The target is an archaeal protein containing an ArnR1-like winged helix-turn-helix domain, and the binder is a 123-residue nanobody.

Target sequence: MSLEFLTRSDVREILFELMWGDRFVRDLKTKTSSDDEFIEIKKRLLEDELVYDLRGDNNSPYLSLTDKGVAIVNRLYEVERILEGEDIDAD

Starting nanobody: EVQLVESGGGLVQPGGSLRLSCAASGFTFSNYVMGWFRQAPGQEREFVALIAVVVGMPDYSDSARGRFTISRDNAKNTVYLQMNSLKPEDTGVYFCAARHRHSLPSEENFQYWGQGTQVTVSS

In silico complex, binder last:
Amino acid sequence: MSLEFLTRSDVREILFELMWGDRFVRDLKTKTSSDDEFIEIKKRLLEDELVYDLRGDNNSPYLSLTDKGVAIVNRLYEVERILEGEDIDAD
Amino acid sequence: EVQLVESGGGLVQPGGSLRLSCAASGFTFSNYVMGWFRQAPGQEREFVALIAVVVGMPDYSDSARGRFTISRDNAKNTVYLQMNSLKPEDTGVYFCAARHRHSLPSEENFQYWGQGTQVTVSS
Repeated sequence: MSLEFLTRSDVREILFELMWGDRFVRDLKTKTSSDDEFIEIKKRLLEDELVYDLRGDNNSPYLSLTDKGVAIVNRLYEVERILEGEDIDAD
Repeated sequence: EVQLVESGGGLVQPGGSLRLSCAASGFTFSNYVMGWFRQAPGQEREFVALIAVVVGMPDYSDSARGRFTISRDNAKNTVYLQMNSLKPEDTGVYFCAARHRHSLPSEENFQYWGQGTQVTVSS
């Protein structure tokens, strides 16, 4: 996975939303400009093992972060806070 | 056995500060969204702050934003609430709560709650 992909605002919004809990695909699609764009993003997240693609009640699809996904999002959030000029310890 | 134990409450003058702590045990702390809620006498419990798993991405109620800071220390299994510029309306019992990160939206109720710590802001 390229760092360029992770810098996309729609990708970041999807990943950050998943840090609060699992999310139905229908609710994540609102973060992208089109269903086709969401499908491409989901495909790449699955290929790099950042998410599980799961089914809930009534066979409703949802995404859940893997442990690798959480680790990636942690670093992405920390980078964003530093770039925004927040006073964060360097260690 | 899951336990959440709050501490750090007390009596403080308006404009003062307090730091609340919540020590967690009995679950894998890094897999849980942690939160602070408060309840004044005769009122419903209300949301104060949340912090996401591991990384510490926070969310705040309108009344807390800009005055309170939530943080977590995963090595100590502890979540904190730094409360600055306290007002009489912040008075209440403050509860720590935990919700698993794999909760679906319909299941995002908090599963575990502490006993609460009293915060009193009065002149």

The site combines a helical surface, including target Met19, Trp20, Val70, Asn74 and Tyr77, with the Gly21–Phe24 loop and strand residues such as Tyr62. The nanobody's CDR1 and CDR2 loops meet the helices, while CDR3 mainly covers the loop and strands. Numbering runs sequentially along each chain, without an antibody scheme.

Every structure and outcome here is computed, and none has been checked by measurement. Each mutant is made from, and compared with, the best design so far, called the baseline.

## Mutant 1: A52V+V53T

Problem: In CDR2, Ala52 rests against target Met19 and Trp20, and Val53 against Met19. Is the nanobody predicted to bind better with A52V+V53T?

Solution: No, worse, so the starting design remains the baseline. The mutant has no reliable modelled placement. Valine may crowd position 52, or threonine's hydroxyl may suit the methionine poorly, but the effects cannot be separated.

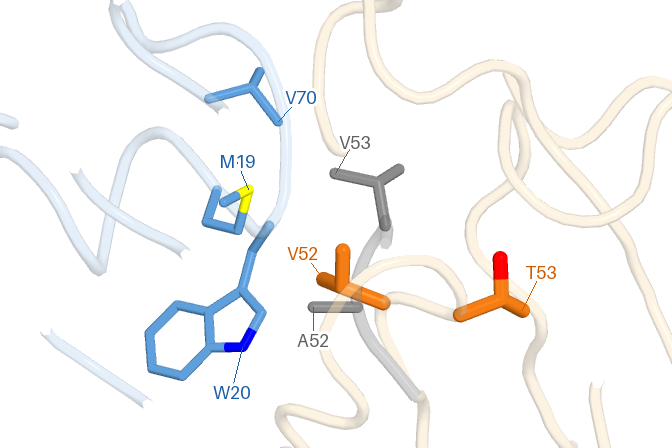
A52V+V53T beside target Met19, Trp20 and Val70, with old side chains gray, new ones orange and target residues blue. Dashes in these pictures mark polar contacts in a single prediction; the text goes by what most predictions agree on, which may be fewer bonds.

## Mutant 2: L50F+V53M

Problem: CDR2's Leu50 lies against target Trp20, and its Val53 against target Met19. Would L50F+V53M be expected to raise or lower binding?

Solution: Neither; predicted binding is about unchanged, and the baseline stays. Each new side chain keeps its predecessor's partner, suggesting that these larger hydrophobic groups fit but find nothing extra to hold.

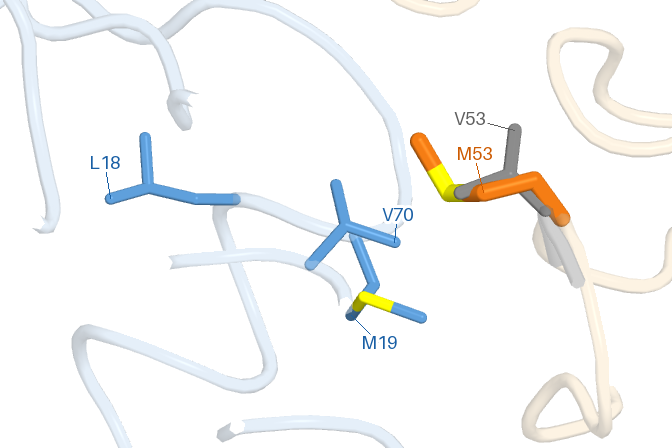
V53M with target Leu18, Met19 and Val70.

## Mutant 3: A52V+G56F

Problem: CDR2's Ala52 contacts target Met19 and Trp20, while Gly56 in the same loop grazes target Tyr77. Is A52V+G56F a stronger predicted binder than the baseline?

Solution: No, far weaker in the prediction, and it is dropped. Its contacts are uncertain. Both edits add bulk, and losing glycine also restricts the backbone, so the loop may no longer fit the helices.

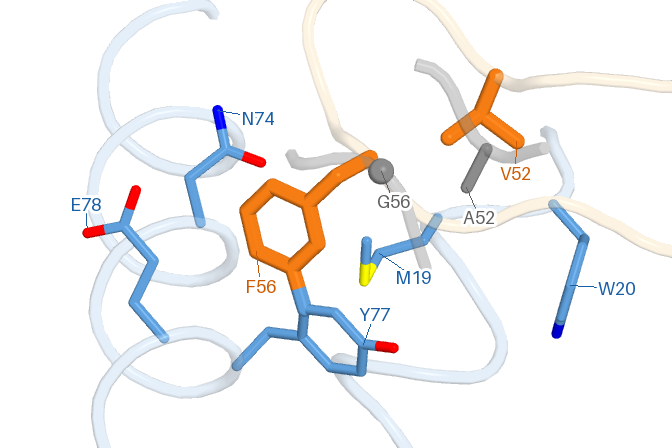
A52V+G56F with target Met19, Trp20, Asn74, Tyr77 and Glu78.

## Mutant 4: P58L

Problem: Pro58 in CDR2 only brushes target Trp20 and Tyr77. Does the modelled nanobody bind better with P58L?

Solution: No, worse, and proline stays. No dependable arrangement emerges, and such faint original contacts hardly explain the loss. Leucine may be too large here, or may alter the loop's shape.

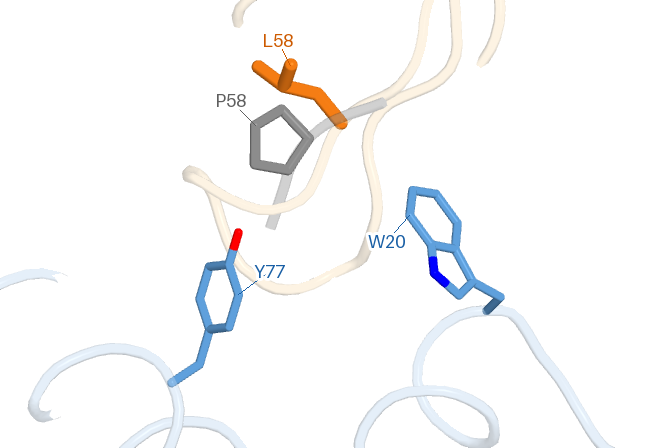
P58L with target Trp20 and Tyr77.

## Mutant 5: A52Y

Problem: The methyl group of CDR2's Ala52 sits against target Met19 and Trp20. Should we expect A52Y to raise or lower binding?

Solution: Lower it, most likely, so alanine is kept. The complex cannot be modelled with confidence, but this single edit suggests that the space beside those target residues is too tight for an aromatic ring.

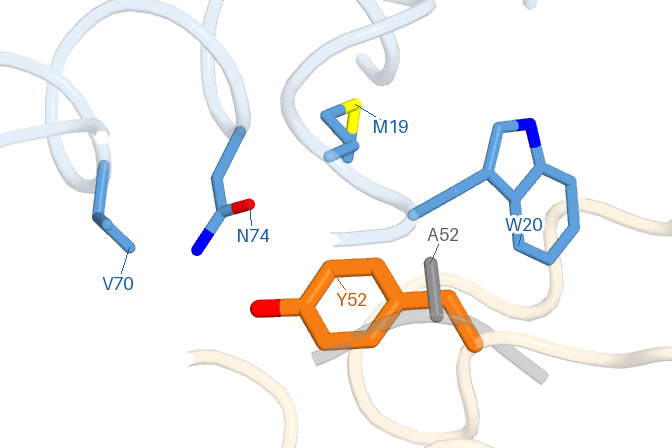
A52Y with target Met19, Trp20, Val70 and Asn74.

## Mutant 6: V33P

Problem: Val33 in CDR1 leans on target Trp20. Is V33P computed to be a stronger binder than the baseline?

Solution: No, weaker, and the edit is set aside. Its contacts are unresolved. Proline removes a backbone NH and constrains the chain, which could disturb the surface that receives the tryptophan.

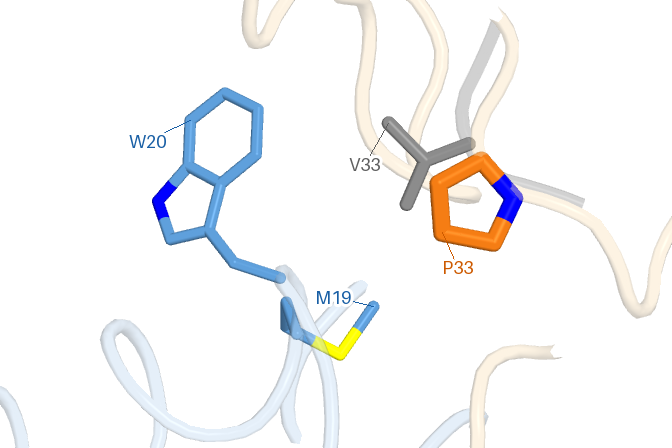
V33P with target Met19 and Trp20.

## Mutant 7: G56K+L104F

Problem: CDR2's Gly56 skims target Tyr77, and CDR3's Leu104 meets target Tyr62. Is binding predicted to be better with G56K+L104F?

Solution: No, about the same, and the baseline holds. Lys56 still only skims Tyr77, while Phe104 reaches target Asp22, Arg23 and Phe24 as well as Tyr62. Binder Pro105 trades target Phe24 for Trp20 and Gly21. The broader contact may add little, or one edit may offset the other.

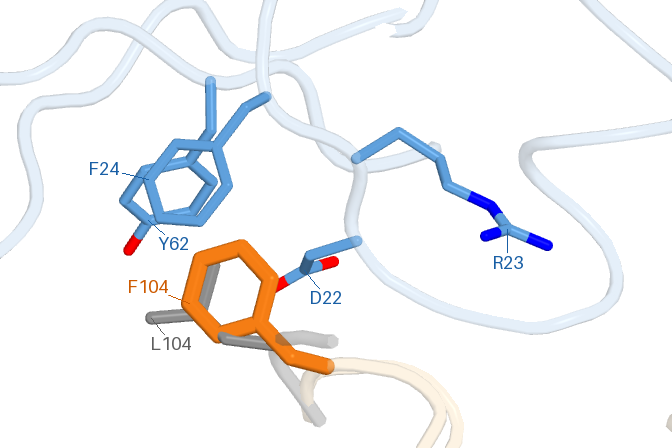
L104F with target Asp22, Arg23, Phe24 and Tyr62.

## Mutant 8: A52K+V55I

Problem: In CDR2, Ala52 touches target Met19 and Trp20, while Val55 rests on target Asn74 and hydrogen-bonds to it through the backbone. Would A52K+V55I be expected to raise or lower binding?

Solution: Lower it sharply, by prediction, so neither edit is kept. No trustworthy placement is found. A long, charged lysine in a snug hydrophobic spot is a plausible cause, though isoleucine may contribute.

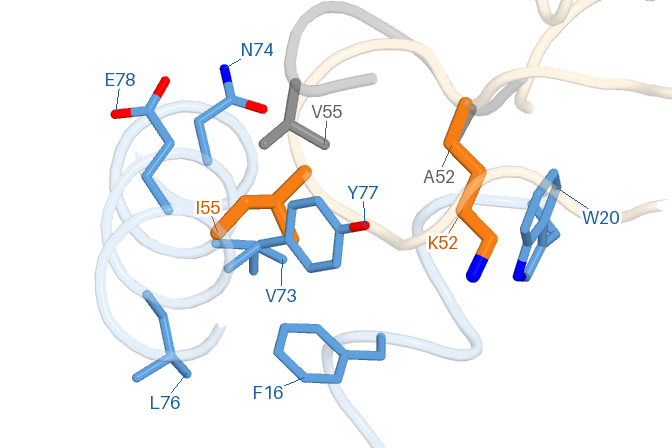
A52K+V55I laid onto the baseline's pose, with target residues including Trp20, Asn74 and Tyr77.

## Mutant 9: I51F

Problem: Ile51 in CDR2 has only glancing contact with target Trp20. Is I51F a stronger predicted binder than the baseline?

Solution: No, it is computed to be weaker, and isoleucine stays. With the bound structure uncertain, contacts offer no explanation. The ring might disrupt the nanobody's own packing beneath CDR2.

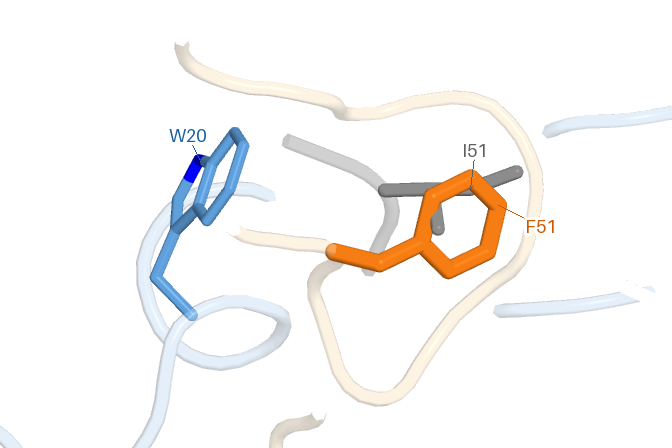
I51F with target Trp20.

## Mutant 10: V54S+M57V

Problem: CDR2's Val54 covers target Val70 and Asn74, and its Met57 reaches target Phe16, Met19 and Tyr77. Does the modelled nanobody bind better with V54S+M57V?

Solution: No, worse, and the baseline is retained. The new contacts cannot be assigned. Serine is small and polar, and valine lacks methionine's flexible reach, so either could sacrifice hydrophobic packing.

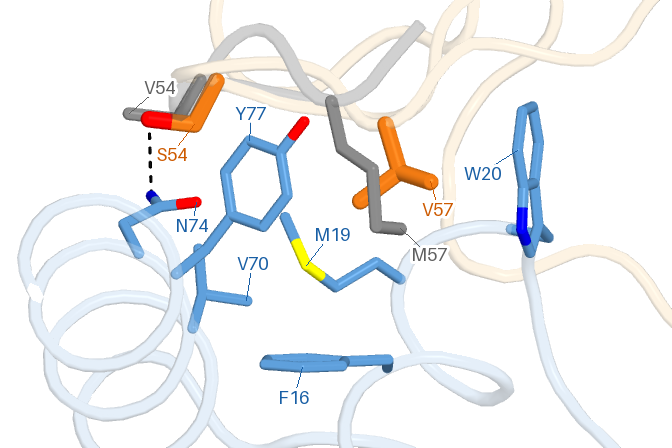
V54S+M57V with target Phe16, Met19, Trp20, Val70, Asn74 and Tyr77.

## Mutant 11: D59G

Problem: Asp59 in CDR2 flanks target Trp20. Should we expect D59G to raise or lower binding?

Solution: Lower it, most likely, so aspartate remains. The modelled complex is too uncertain to read. Even a charged side chain supplies packing surface, and glycine may both remove that surface and loosen the backbone.

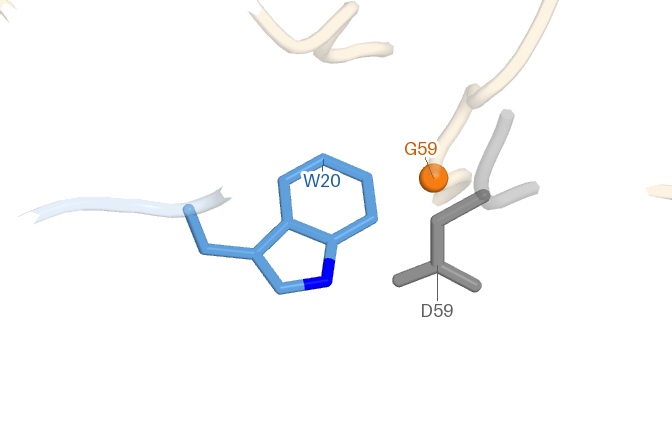
D59G with target Trp20.

## Mutant 12: L104F

Problem: CDR3's Leu104 sits against target Tyr62. Is L104F alone predicted to be a stronger binder than the baseline?

Solution: Yes, stronger, and it becomes the baseline. Phe104 keeps Tyr62 and adds target Asp22 and Phe24. Binder Pro105 again exchanges target Phe24 for Trp20 and Gly21, and binder Val55 gains target Glu78. The flat ring probably suits this aromatic patch better than leucine does. In hindsight, G56K appears to cancel that benefit in mutant 7.

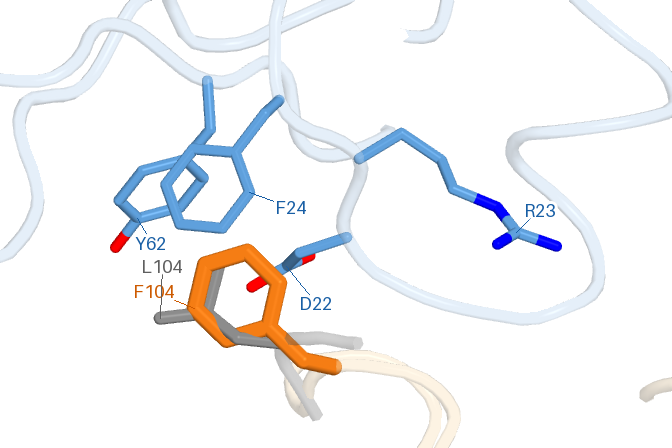
L104F with target Asp22, Arg23, Phe24 and Tyr62.

## Mutant 13: V53N+S103H

Problem: CDR2's Val53 touches target Met19, and CDR3's Ser103 shares a backbone-to-backbone hydrogen bond with target Asp22. Is binding predicted to be better with V53N+S103H?

Solution: No, far worse, and both edits are discarded. The mutant finds no convincing placement. Polar asparagine may be a poor partner for methionine, or histidine's bulk may hold the two backbones apart.

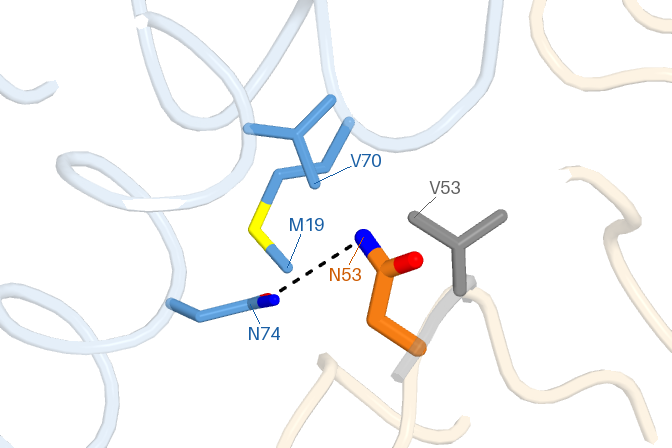
V53N with target Met19, Val70 and Asn74.

## Mutant 14: V33F+V53P

Problem: CDR1's Val33 contacts target Trp20, and CDR2's Val53 contacts target Met19. Would V33F+V53P be expected to raise or lower binding?

Solution: Neither; computed binding hardly moves, and the baseline stands. Phe33 spreads over target Met19, Trp20 and Gly21, but Pro53 leaves Met19 and only grazes target Asn74. In CDR3, Arg101 loses its hydrogen bond to the backbone of target Leu65, and Pro105 loses target Trp20. Gains and losses plausibly balance.

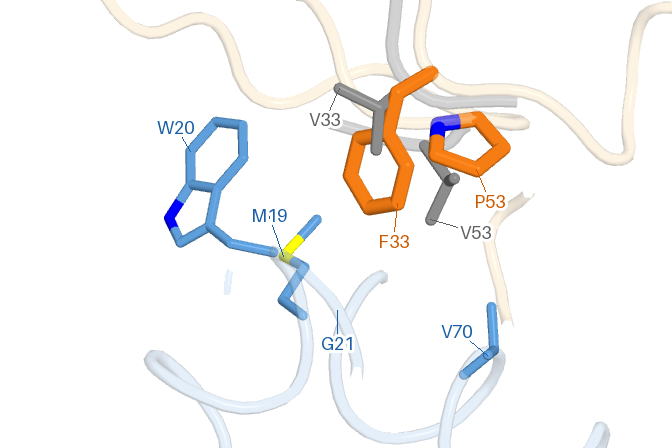
V33F+V53P with target Met19, Trp20, Gly21 and Val70.

## Mutant 15: M57V+S103K

Problem: CDR2's Met57 now nestles among target Phe16, Met19, Trp20 and Tyr77, while CDR3's Ser103 pairs backbones with target Asp22. Is M57V+S103K a stronger predicted binder than the baseline?

Solution: No, far weaker in the prediction, and it is dropped. There are no reliable contacts to inspect. Both mutants carrying M57V fare badly, which casts suspicion on shortening the methionine, but neither isolates it, and lysine could disturb the backbone pairing.

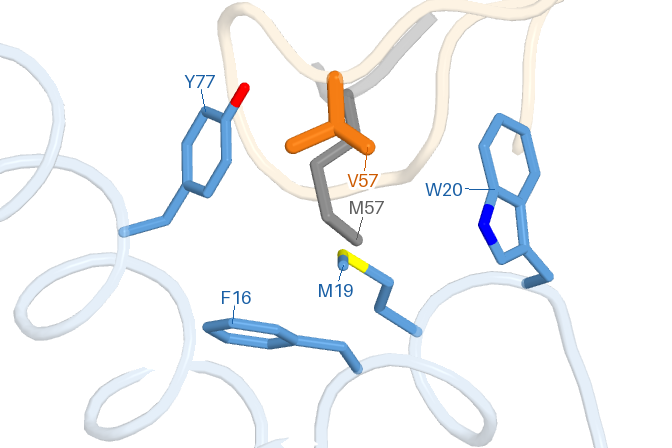
M57V with target Phe16, Met19, Trp20 and Tyr77.

## Mutant 16: V55P+P58A

Problem: In CDR2, Val55 lies along target Asn74, Tyr77 and Glu78, and Pro58 brushes target Trp20 and Tyr77. Does the modelled nanobody bind better with V55P+P58A?

Solution: Yes, better, and both edits join L104F in the baseline. Pro55 gives up valine's packing, but its backbone hydrogen-bonds to target Arg81, while Ala58 just grazes Trp20. Binder Gly56 gains a backbone hydrogen bond to target Tyr77, and binder Val54 reaches target Met19. Together the edits seem to reshape the loop so that its backbone meets polar groups on the helix.

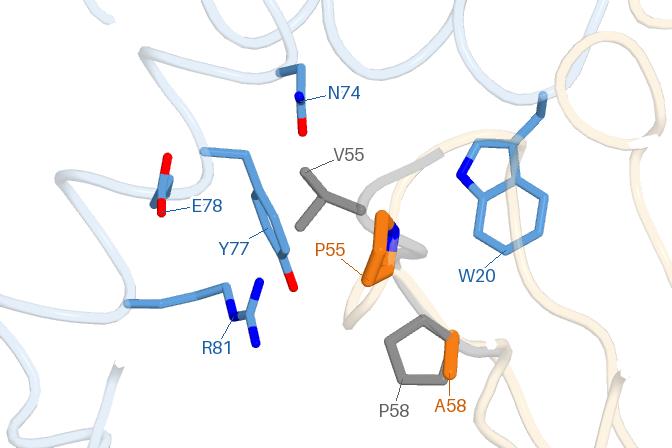
V55P+P58A with target Trp20, Asn74, Tyr77, Glu78 and Arg81.

## Mutant 17: V33I+V54I

Problem: CDR1's Val33 rests on target Trp20, and CDR2's Val54 now touches target Met19 and Asn74. Should we expect V33I+V54I to raise or lower binding?

Solution: Raise it, most likely, and both edits are kept. Ile33 stays on Trp20, while Ile54 adds target Tyr77 to valine's partners. Binder Ala52 and Val53 lose target Met19, and binder Pro105 loses target Trp20, so the contacts alone do not explain the gain. An extra carbon may fill space more snugly at either position.

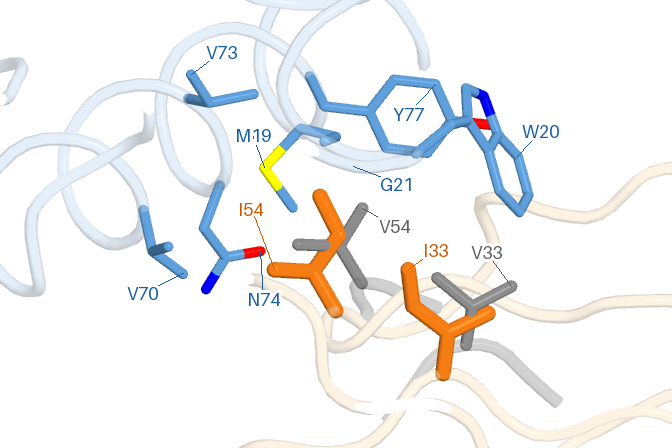
V33I+V54I with target residues including Met19, Trp20, Asn74 and Tyr77.

## What the target wants

The best design carries V33I+V54I+V55P+P58A+L104F. It is predicted to bind far better than the start, and its interface is modelled with confidence.

Final nanobody: EVQLVESGGGLVQPGGSLRLSCAASGFTFSNYIMGWFRQAPGQEREFVALIAVIPGMADYSDSARGRFTISRDNAKNTVYLQMNSLKPEDTGVYFCAARHRHSFPSEENFQYWGQGTQVTVSS

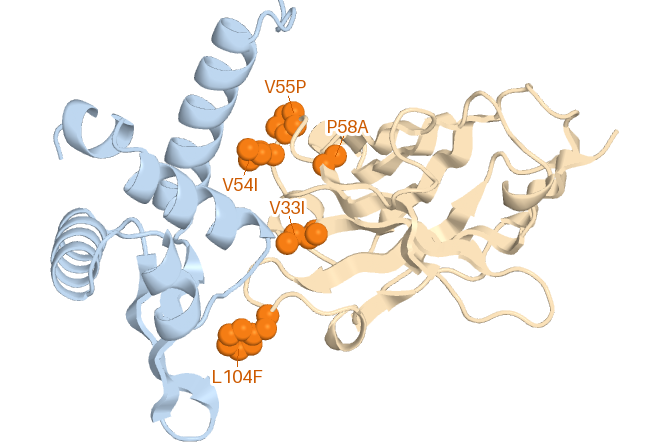
The whole final complex, with the target pale blue, the binder pale orange and side chains that differ from the start as orange spheres.

The predictions favor a close, mostly hydrophobic fit around target Trp20, supplied by binder Ile33, Leu50, Ala52, Met57 and Asp59. Position 52 appears to need a small side chain, whereas mutants with phenylalanine at 33 or 50 break even. Branched Ile54 and long, flexible Met57 on the binder each span target Met19 and Tyr77. The favored CDR2 combines Pro55, Gly56 and Ala58, offering backbone hydrogen bonds to target Tyr77 and Arg81.

In CDR3, the predictions favor phenylalanine at 104 against target Phe24 and Tyr62, the only gain traced to a single edit. The best design also keeps a polar network: binder Arg99 bonds to the backbone of target Trp20, binder Arg101 to target Asp67 and the Leu65 backbone, binder His102 to target Ser64, and binder Ser103 to target Asp22 through both backbones. None of these is tested alone.

The predictions disfavor tyrosine at binder position 52, proline at 33, phenylalanine at 51, leucine at 58 and glycine at 59. More tentatively, since the evidence comes from paired edits, they also argue against other enlargements at 52, polar residues at 53 or 54, large side chains at 56 or 103, and a shorter one at 57.